# Mutation by mutation: a minibinder for 3-hydroxyacyl-CoA dehydrogenase

The target is 3-hydroxyacyl-CoA dehydrogenase from Curtobacterium.

Target sequence: MAEQARRIDDEEPTAEVARLSVVPPPTDVEDTARALGLCVAEILTGAREVDSIARWVTDDVHRHLQQRAAVAARARQLGGRSRARALLRVGSVVVCRPADGVAEATVVVHTRSHARAVAMRLEERQGRWRATAVGVL

Starting binder: MRRRRLRRLKRAAKELADQNPNSPRLRLFLLAAAAMLEEFRRRRARRRARRRARREIEEGLERLVREGILTREQAEKLARAVREVLES

Predicted starting complex, target first:
């Protein structure tokens, strides 16, 4: 459900439609980093499919997250833990701009019992930021 | 407290990342670890949360070793430094 809704929303909305949209596309790098950090944390809990963020990441990042998600899913299965609907909250977001069109960001995401940190390299192309590398704890 | 040890860890991590400029996975893992440790310092994280973070960082270091991104010696040195930060 959520994956389909997200894939539909980003294709060339008109200016009028964009202003009326419930969730407009992120336009600055901090908002992009915060959203992607949360999405990556959700992917690792099993609450989100990697494909839901495919247009916001490179193929290399997509493949890396698929691998990480599969490992996390196997660990949950072996540990007897179910895929829980985790309540995730973003803690800190730190963004550095080492060059024009390039950003490095870290996002810490909390559950009730622990935290994950997502670091990403973001590159801007044609007004959109994409993650070209990700490191996750 | 752990501020001095955290600065030392961050410096060592940056030096390692700079020696491997073509490994964005390593650089970003080290940035993520530093961000988590800094968040825990600011929030005065409890012992249980700190022990879990240590395990997660060590598991991440093991993945980087298995993938050939770090040597085991490098991972063990980083793991010791992380333990020193979290146990101070």
């Amino acid at each position: 459900m959520a994956e389909q809704a997200r894939r539909i929303d980003d294709e060339e909305p008109t200016a009028e439609v964009a202003r009326l949209s419930v969730v407009p596309p992120p336009t600055d790098v901090e908002d992009t980093a915060r959203a992607l950090g949360l999405c990556v944390a959700e992917i690792l809990t099993g609450a989100r499919e990697v494909d839901s963020i495919a247009r916001w990441v490179t193929d290399d990042v997509h493949r890396h997250l698929q691998q990480r998600a599969a490992v996390a899913a196997r660990a949950r299965q072996l540990g007897g833990r179910s895929r829980a609907r985790a309540l995730l909250r973003v803690g800190s977001v730190v963004v550095c701009r080492p060059a024009d069109g390039v950003a490095e960001a870290t996002v810490v995401v909390h559950t009730r019992s622990h935290a994950r940190a997502v670091a990403m390299r973001l590159e801007e192309r044609q007004g959109r930021w994409r993650a070209t590398a990700v490191g996750v704890l | 407290m752990r501020r001095r040890r955290l600065r030392r860890l961050k410096r060592a991590a940056k030096e390692l990342a700079d020696q491997n400029p073509n490994s964005p996975r390593l650089r970003l893992f080290l940035l993520a670890a530093a961000a988590m440790l800094e968040e825990f310092r600011r929030r005065r994280a409890r012992r249980r949360a700190r022990r879990r973070a240590r395990r997660e960082i060590e598991e991440g270091l093991e993945r980087l070793v298995r993938e050939g991104i770090l040597t085991r010696e490098q991972a063990e040195k980083l793991a010791r430094a992380v333990r020193e930060v979290l146990e101070s």

Every structure and every outcome below was computed by a model, and none has been checked at the bench.

## A35->D, E39->K, R63->Y

The first mutant changed two helix 2 residues of the starting design, A35 and E39, and one in helix 3, R63. Predicted binding was much reduced, and the model could not settle on a reliable placement for the binder. In the starting design, A35 lay against the target's T106, E39 hydrogen-bonded to the target's S92 and H110, and R63 sat near the target's R68, a pairing of like charges. Y63 removed that clash of charge, but E39->K also swapped an acid for a base, which probably cost the polar contacts. The three mutations cannot be separated, and the starting design stayed the current lead.

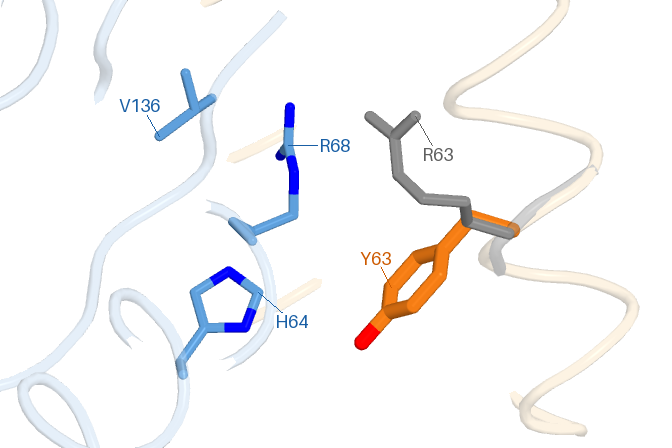
Close-up of R63->Y with the mutant laid onto the earlier pose, old side chain gray, new one orange, and target residues H64, R68 and V136 blue. The close-ups each come from a single predicted structure, whose polar contacts are dashed; the text goes by what most predictions agree on, which may be fewer bonds.

## R27->Y, A32->G, E39->A

All three mutations fell in helix 2, and predicted binding was again much reduced against the starting design. R27 had formed a salt bridge with the target's E104; Y27 kept a hydrogen bond there but not the opposite charge. A32 had rested on the target's A117 and L137, and G32 made only faint contact. A39 still touched the target's V108 but lost the hydrogen bonds to S92 and H110, since alanine has no polar side chain to offer. The binder's I57 also came away from L137. With so much lost at once, no single mutation can be blamed, and the current lead was unchanged.

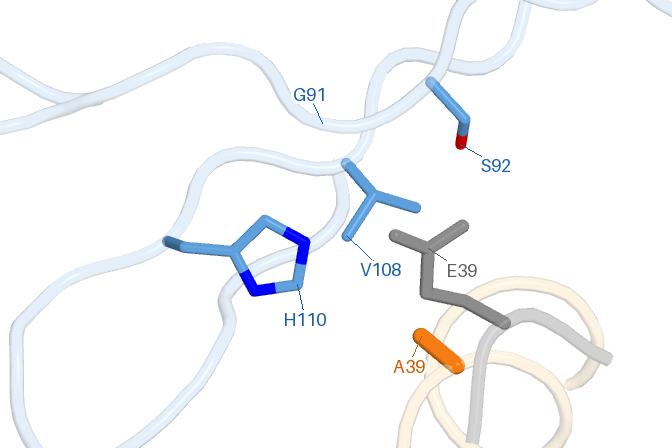
Close-up of E39->A, with target residues G91, S92, V108 and H110.

## M36->L, R43->S, R52->S

This mutant altered two positions in helix 2 and R52 in helix 3. Predicted binding was reduced, though less severely than before. L36 kept its contact with the target's A115 and R116 but lost A117 and L137. R43 had leaned on the target's H110, and S43 reached nothing steadily. R52 had hydrogen-bonded to the target's H114; S52 only rested against it. Serine is much shorter than arginine, which may explain the lost reach at both sites. The binder's E56 picked up L137, but the starting design remained the current lead.

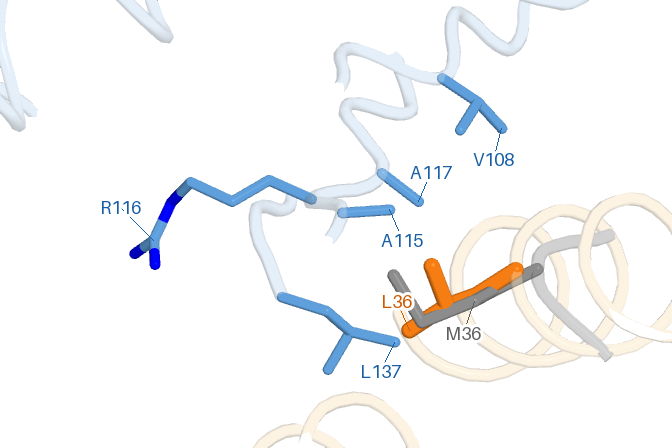
Close-up of M36->L with the old binder laid onto the new pose, with target residues V108, A115, R116, A117 and L137.

## A35->V, F40->L, E56->A

Here A35 and F40 changed in helix 2 and E56 in helix 3. Predicted binding was improved, so this mutant became the current lead. V35 kept the contact with the target's T106 and added V94, as might be expected of a slightly larger nonpolar side chain. F40 had lain against the target's A115, and L40 gave that up. At position 56 there was little to lose: the glutamate had only brushed R116 and L137, and the alanine still grazed L137. The gain at V35 is the clearest change in contact, but the mutations were not tested apart.

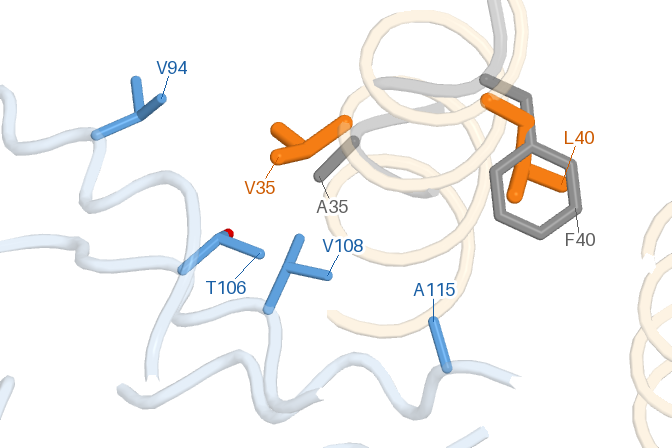
Close-up of A35->V and F40->L, with target residues V94, T106, V108 and A115.

## A32->V, V35->W

Both mutations enlarged nonpolar side chains in the middle of helix 2. Predicted binding was much reduced, with no dependable placement of the binder on the target. In the current lead, A32 sat against the target's A117, while V35 touched V94 and T106. Tryptophan is far bulkier than valine, and valine bulkier than alanine, so crowding is a reasonable inference, though which residue mattered more is unknown. The current lead kept A32 and V35.

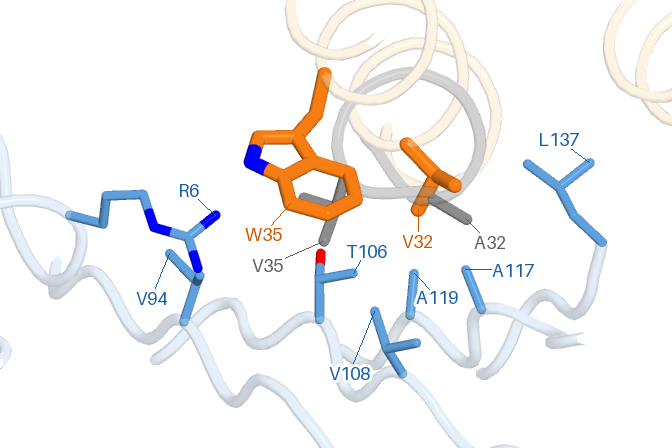
Close-up of A32->V and V35->W, with target residues R6, V94, T106, V108, A117, A119 and L137.

## M36->L, A49->I

M36->L returned, this time with A49->I in helix 3. Predicted binding was improved, and this mutant became the current lead. L36 held the target's A115 and L137 while giving up R116 and A117. A49 had touched nothing steadily, whereas I49 lay against the target's H114, a contact that its larger side chain probably made possible. The binder's L31 also gained contact with the target's E104. Since M36->L had earlier appeared in a weaker mutant, its effect seems to depend on its companions, and its own share here is unclear.

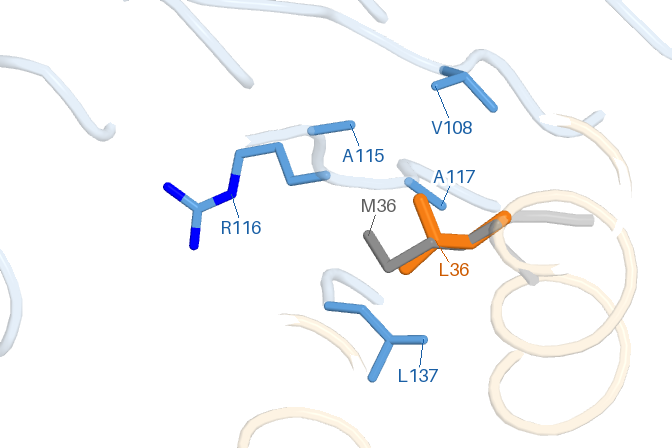
Close-up of M36->L, with target residues V108, A115, R116, A117 and L137.

## L36->Y, E39->Q, I49->V

With two mutations in helix 2 and one in helix 3, this mutant's predicted binding was much reduced. Y36 looked well placed: it touched the target's A115, A117 and L137 and hydrogen-bonded to the backbone of A115. Elsewhere there were losses. In the current lead, E39 hydrogen-bonded to the target's H110 and to S92, including its backbone; Q39 kept only the bond to H110. V49 lost the target's H114, and the binder's R42 and R43 lost S92 and H110 respectively. Glutamine is similar in size to glutamate but uncharged, so the missing negative charge may have mattered. The current lead stood.

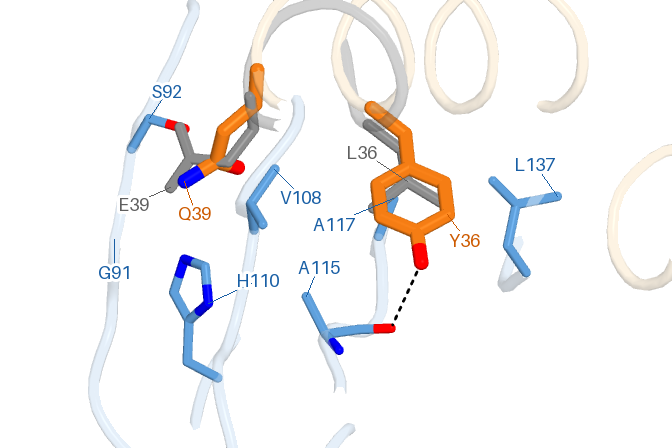
Close-up of E39->Q and L36->Y, with target residues G91, S92, V108, H110, A115, A117 and L137.

## L31->R, A32->G

These neighbors in helix 2 changed together, and predicted binding was unchanged. L31 had rested on the target's E104; R31 formed a salt bridge with it, as opposite charges can. G32 lost the firm contact that A32 made with the target's L137, leaving only light touches. The binder's R27 also ended up near the target's R121, an unfavorable pairing of like charges. Gains and losses may have offset one another. With no improvement, the current lead retained L31 and A32.

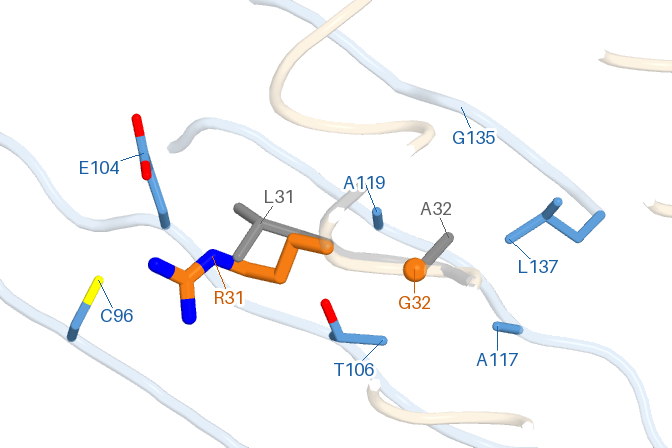
Close-up of A32->G and L31->R, with target residues C96, E104, T106, A117, A119, G135 and L137.

## E39->V, A56->P

This mutant paired a helix 2 mutation with a proline in helix 3. Predicted binding was reduced, and the binder shifted on the target. V39 could not replace the hydrogen bonds of E39 to S92 and H110, being nonpolar, and it only grazed S92 and V108. P56 gained contact with the target's L137, and A32 gained A117, yet L31 lost E104, R42 lost S92 and R43 lost H110. Because the whole pose moved, these losses cannot be assigned to one mutation. The current lead kept E39 and A56.

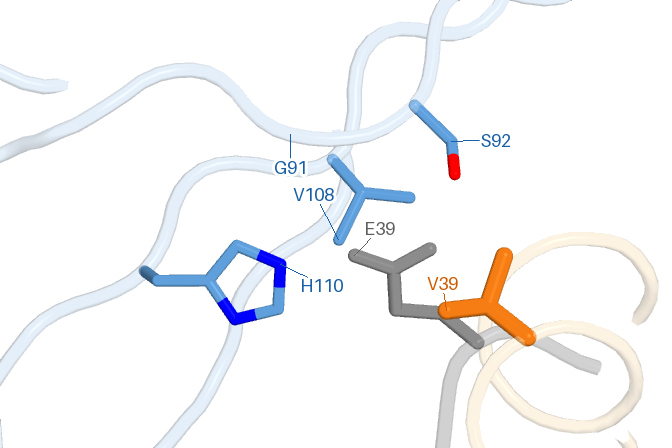
Close-up of E39->V, with target residues G91, S92, V108 and H110.

## P24->S, E39->G, I49->L

P24 and E39 lie in helix 2, I49 in helix 3. Predicted binding was much reduced. S24 made the same sort of faint contact with the target's A133 as P24 had, and L49 still lay against H114, so neither site showed an obvious loss. G39, by contrast, reached nothing steadily: with no side chain, it could not replace E39's bonds to the target's S92 and H110. R42 and R43 also lost their contacts with those two residues. Position 39 is the likeliest source of the trouble, though not a proven one, and the current lead was kept.

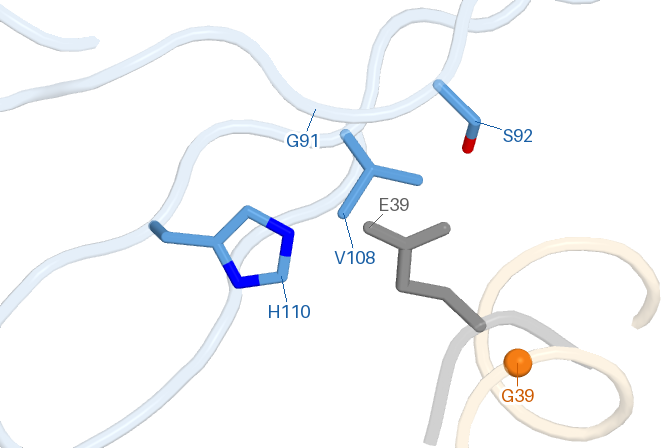
Close-up of E39->G, with target residues G91, S92, V108 and H110.

## V35->A, E39->I, R52->Y

Predicted binding was much reduced for this mutant, which changed two helix 2 residues and one in helix 3. A35 held on to the target's T106 but lost V94, reversing the contact gained earlier. I39 still touched V108, but as a nonpolar residue it could not keep the hydrogen bonds to S92 and H110. Y52 rested on the target's H114, just as R52 had. Once more R42 and R43 lost S92 and H110. The current lead did not change, and the shares of positions 35 and 39 remain tangled.

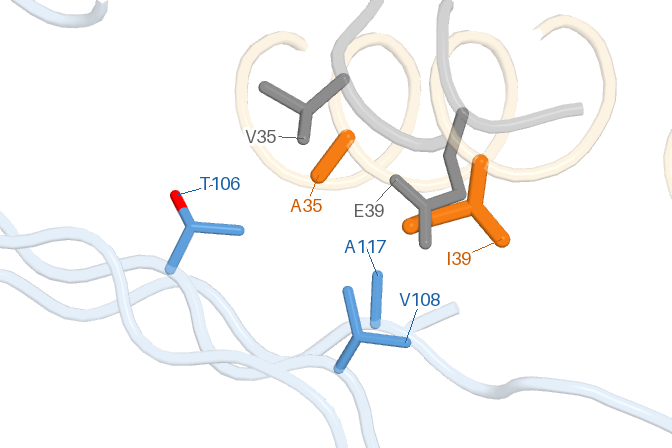
Close-up of E39->I and V35->A with the old binder laid onto the new pose, with target residues T106, V108 and A117.

## L31->M, A32->V

Predicted binding was much reduced by this pair in helix 2, even though contacts increased. M31 touched the target's V94 and A105 as well as E104, and V32 met T106, A117, A119 and L137 where A32 had met only L137. L36 gained A117 too. Nothing in these contacts explains the result. Valine's extra bulk at position 32 may have been poorly accommodated, but that is only an inference. The current lead kept both original residues.

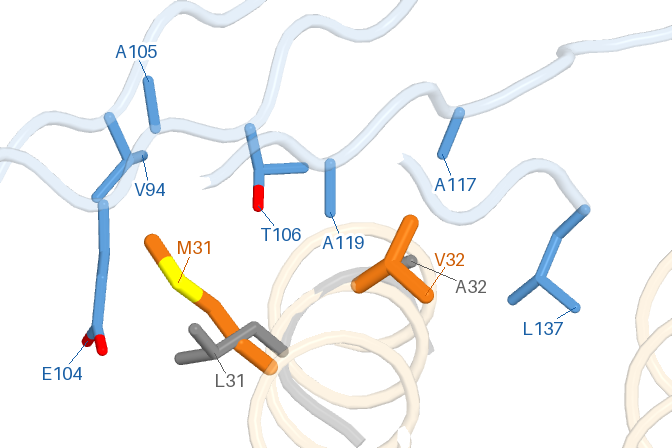
Close-up of A32->V and L31->M, with target residues V94, E104, A105, T106, A117, A119 and L137.

## A32->L, E39->S

This helix 2 mutant also had much reduced predicted binding, and the model found no trustworthy pose. In the current lead, A32 lay on the target's L137 and E39 bonded to S92 and H110. Leucine is considerably larger than alanine, while serine is shorter than glutamate and uncharged, so either change could have done harm. Without a dependable pose, the new contacts cannot be judged. The current lead stayed in place.

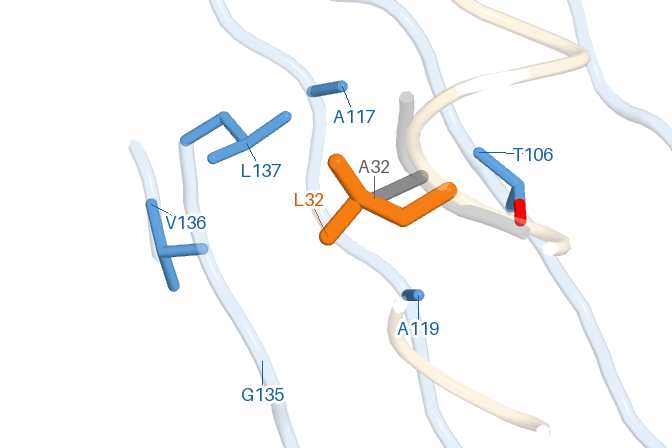
Close-up of A32->L, with target residues T106, A117, A119, G135, V136 and L137.

## R42->Q, R43->T, R52->L

Three arginines were replaced, two in helix 2 and one in helix 3, and predicted binding was unchanged. R42 had hydrogen-bonded to the target's S92 and R43 to H110; Q42 and T43 made no steady contact. L52 only skimmed the target's S113 and H114, where R52 had rested on H114. These polar contacts therefore seem to have added little in this setting. The current lead kept its arginines, since the mutant offered no gain.

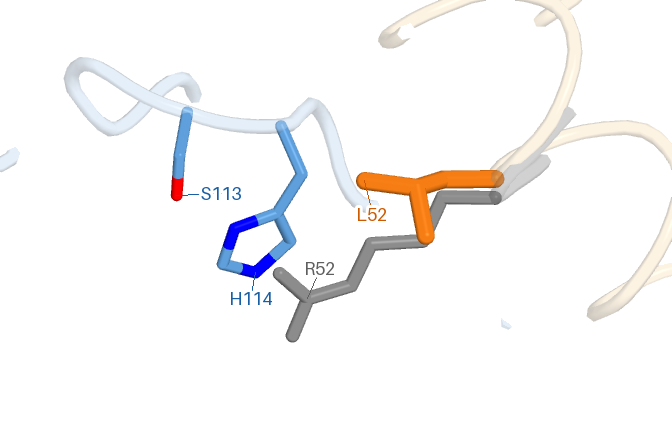
Close-up of R52->L, with target residues S113 and H114.

## E39->D, R52->G

With one mutation in helix 2 and one in helix 3, predicted binding was unchanged. D39 preserved the hydrogen bonds to the target's H110 and S92, including the S92 backbone, and stayed against V108. Aspartate is shorter than glutamate but carries the same negative charge, which probably explains why the role survived. G52 lost the target's H114 at no visible cost. The current lead still carried E39 and R52.

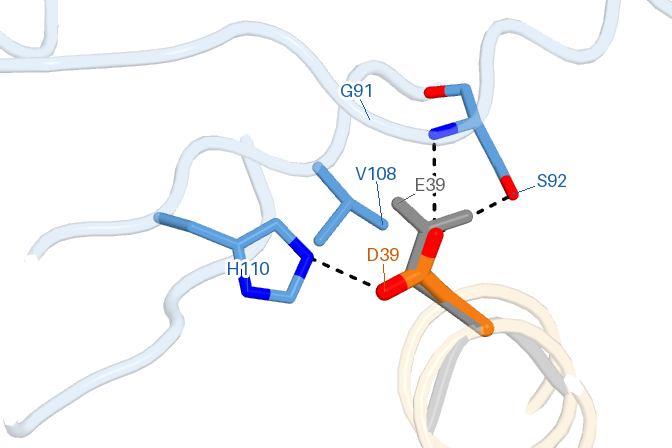
Close-up of E39->D with the old binder laid onto the new pose, with target residues G91, S92, V108 and H110.

## A32->E, R52->A

Predicted binding was much reduced, and no reliable pose emerged. A32 in helix 2 had rested on the target's nonpolar L137, a poor neighbor for a charged glutamate. R52 in helix 3 had touched H114, but other mutants had lost or weakened that contact without a predicted penalty. Suspicion therefore falls on A32->E, although it was not tested alone. The current lead was retained.

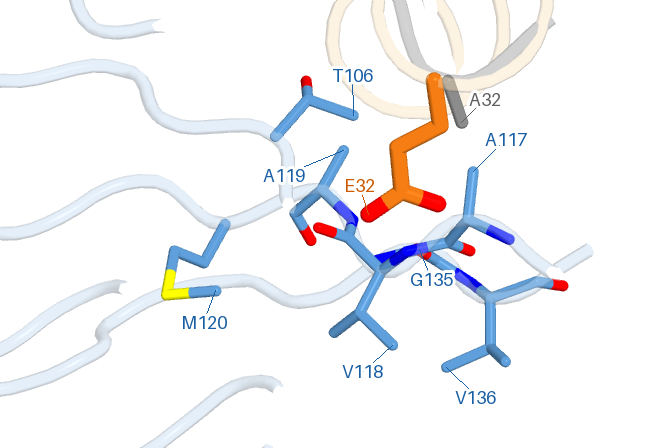
Close-up of A32->E with the mutant laid onto the earlier pose, with target residues T106, A117, V118, A119, M120, G135 and V136.

## E39->D, G60->Q, L70->I

E39->D came back with G60->Q in helix 3 and L70->I in a loop. Predicted binding was improved, and this mutant became the current lead. D39 again kept the bonds to the target's S92 and H110. G60 had touched nothing steadily, while Q60 lay against the target's L137, plausibly because it has a side chain to reach with. Position 70 made no steady contact before or after. R42 lost its bond to S92, and R63 no longer sat close to the target's R68. Q60 is the most visible gain, but the credit remains shared.

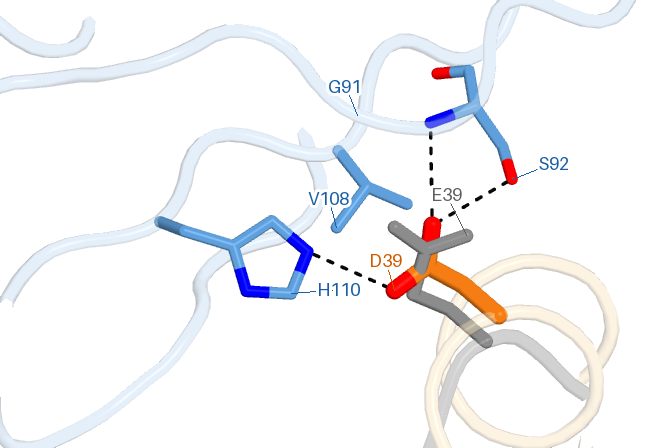
Close-up of E39->D, with target residues G91, S92, V108 and H110.

## D39->P, I49->Y, R52->L

This mutant changed D39 in helix 2 and I49 and R52 in helix 3. Predicted binding was much reduced, and the pose shifted. P39 lost every steady contact that D39 had made with the target's S92, V108 and H110. Y49 lost S113 and H114, and L52 kept H114 but not the hydrogen bond to S113. Farther off, V35 lost V94, L36 lost A115 and I57 lost L137. Proline has no acidic group and sits poorly within a helix, a likely but unisolated cause. The current lead survived.

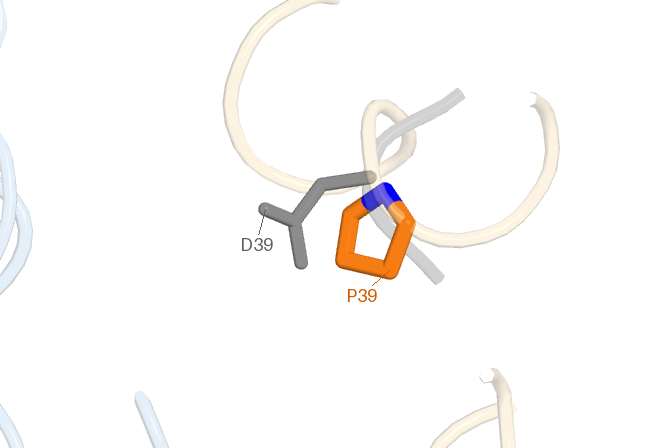
Close-up of D39->P with the old binder laid onto the new pose, where no target residue lies near enough to be drawn.

## The final design

The best design overall was the mutant that introduced D39, Q60 and I70. It also carried V35, L36, L40, I49 and A56 from earlier leads, and its predicted binding was much improved over the starting design.

Final binder: MRRRRLRRLKRAAKELADQNPNSPRLRLFLLAAAVLLEDLRRRRARRRIRRRARRAIEEQLERLVREGIITREQAEKLARAVREVLES

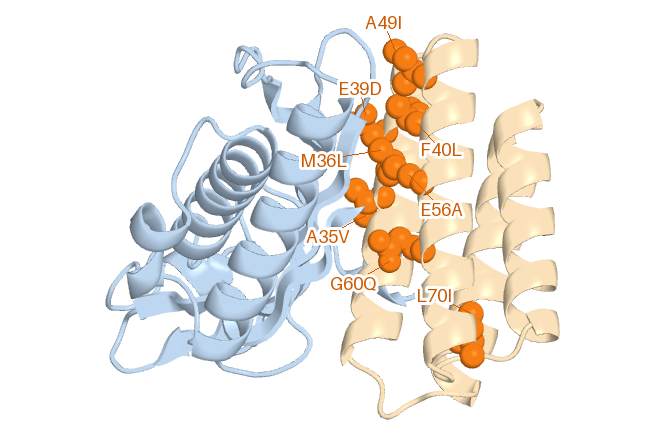
The whole final complex, with the target pale blue, the binder pale orange, and side chains that differ from the start shown as orange spheres.

## What this target wants from a binder

The predictions favor an acid at position 39, facing the target's S92 and H110. Glutamate and aspartate both served there, while every mutant with a basic, uncharged or nonpolar residue at 39 did worse, always alongside other mutations.

Position 32, near the target's A117 and L137, is best kept small. Mutants with valine, leucine or glutamate there fared badly; glycine appeared in one poor mutant and one unchanged one. Around it, the predictions favor medium-sized nonpolar side chains: valine at 35 against V94 and T106, and leucine at 36 against A115 and L137. Aspartate and tryptophan at 35 are best avoided. In helix 3, isoleucine at 49 and glutamine at 60 accompanied gains by reaching H114 and L137.

The target's E104 suits a positive charge, supplied by R27 in the final design, and arginine at 31 was also tolerated. Positions 42, 43 and 52 look more forgiving, since losing their contacts did not always cost predicted binding. Proline within either helix is a risk, having appeared only in weaker mutants when newly introduced. Most of these mutations were tested in company, so the lessons are leads for single-mutation tests, not settled rules.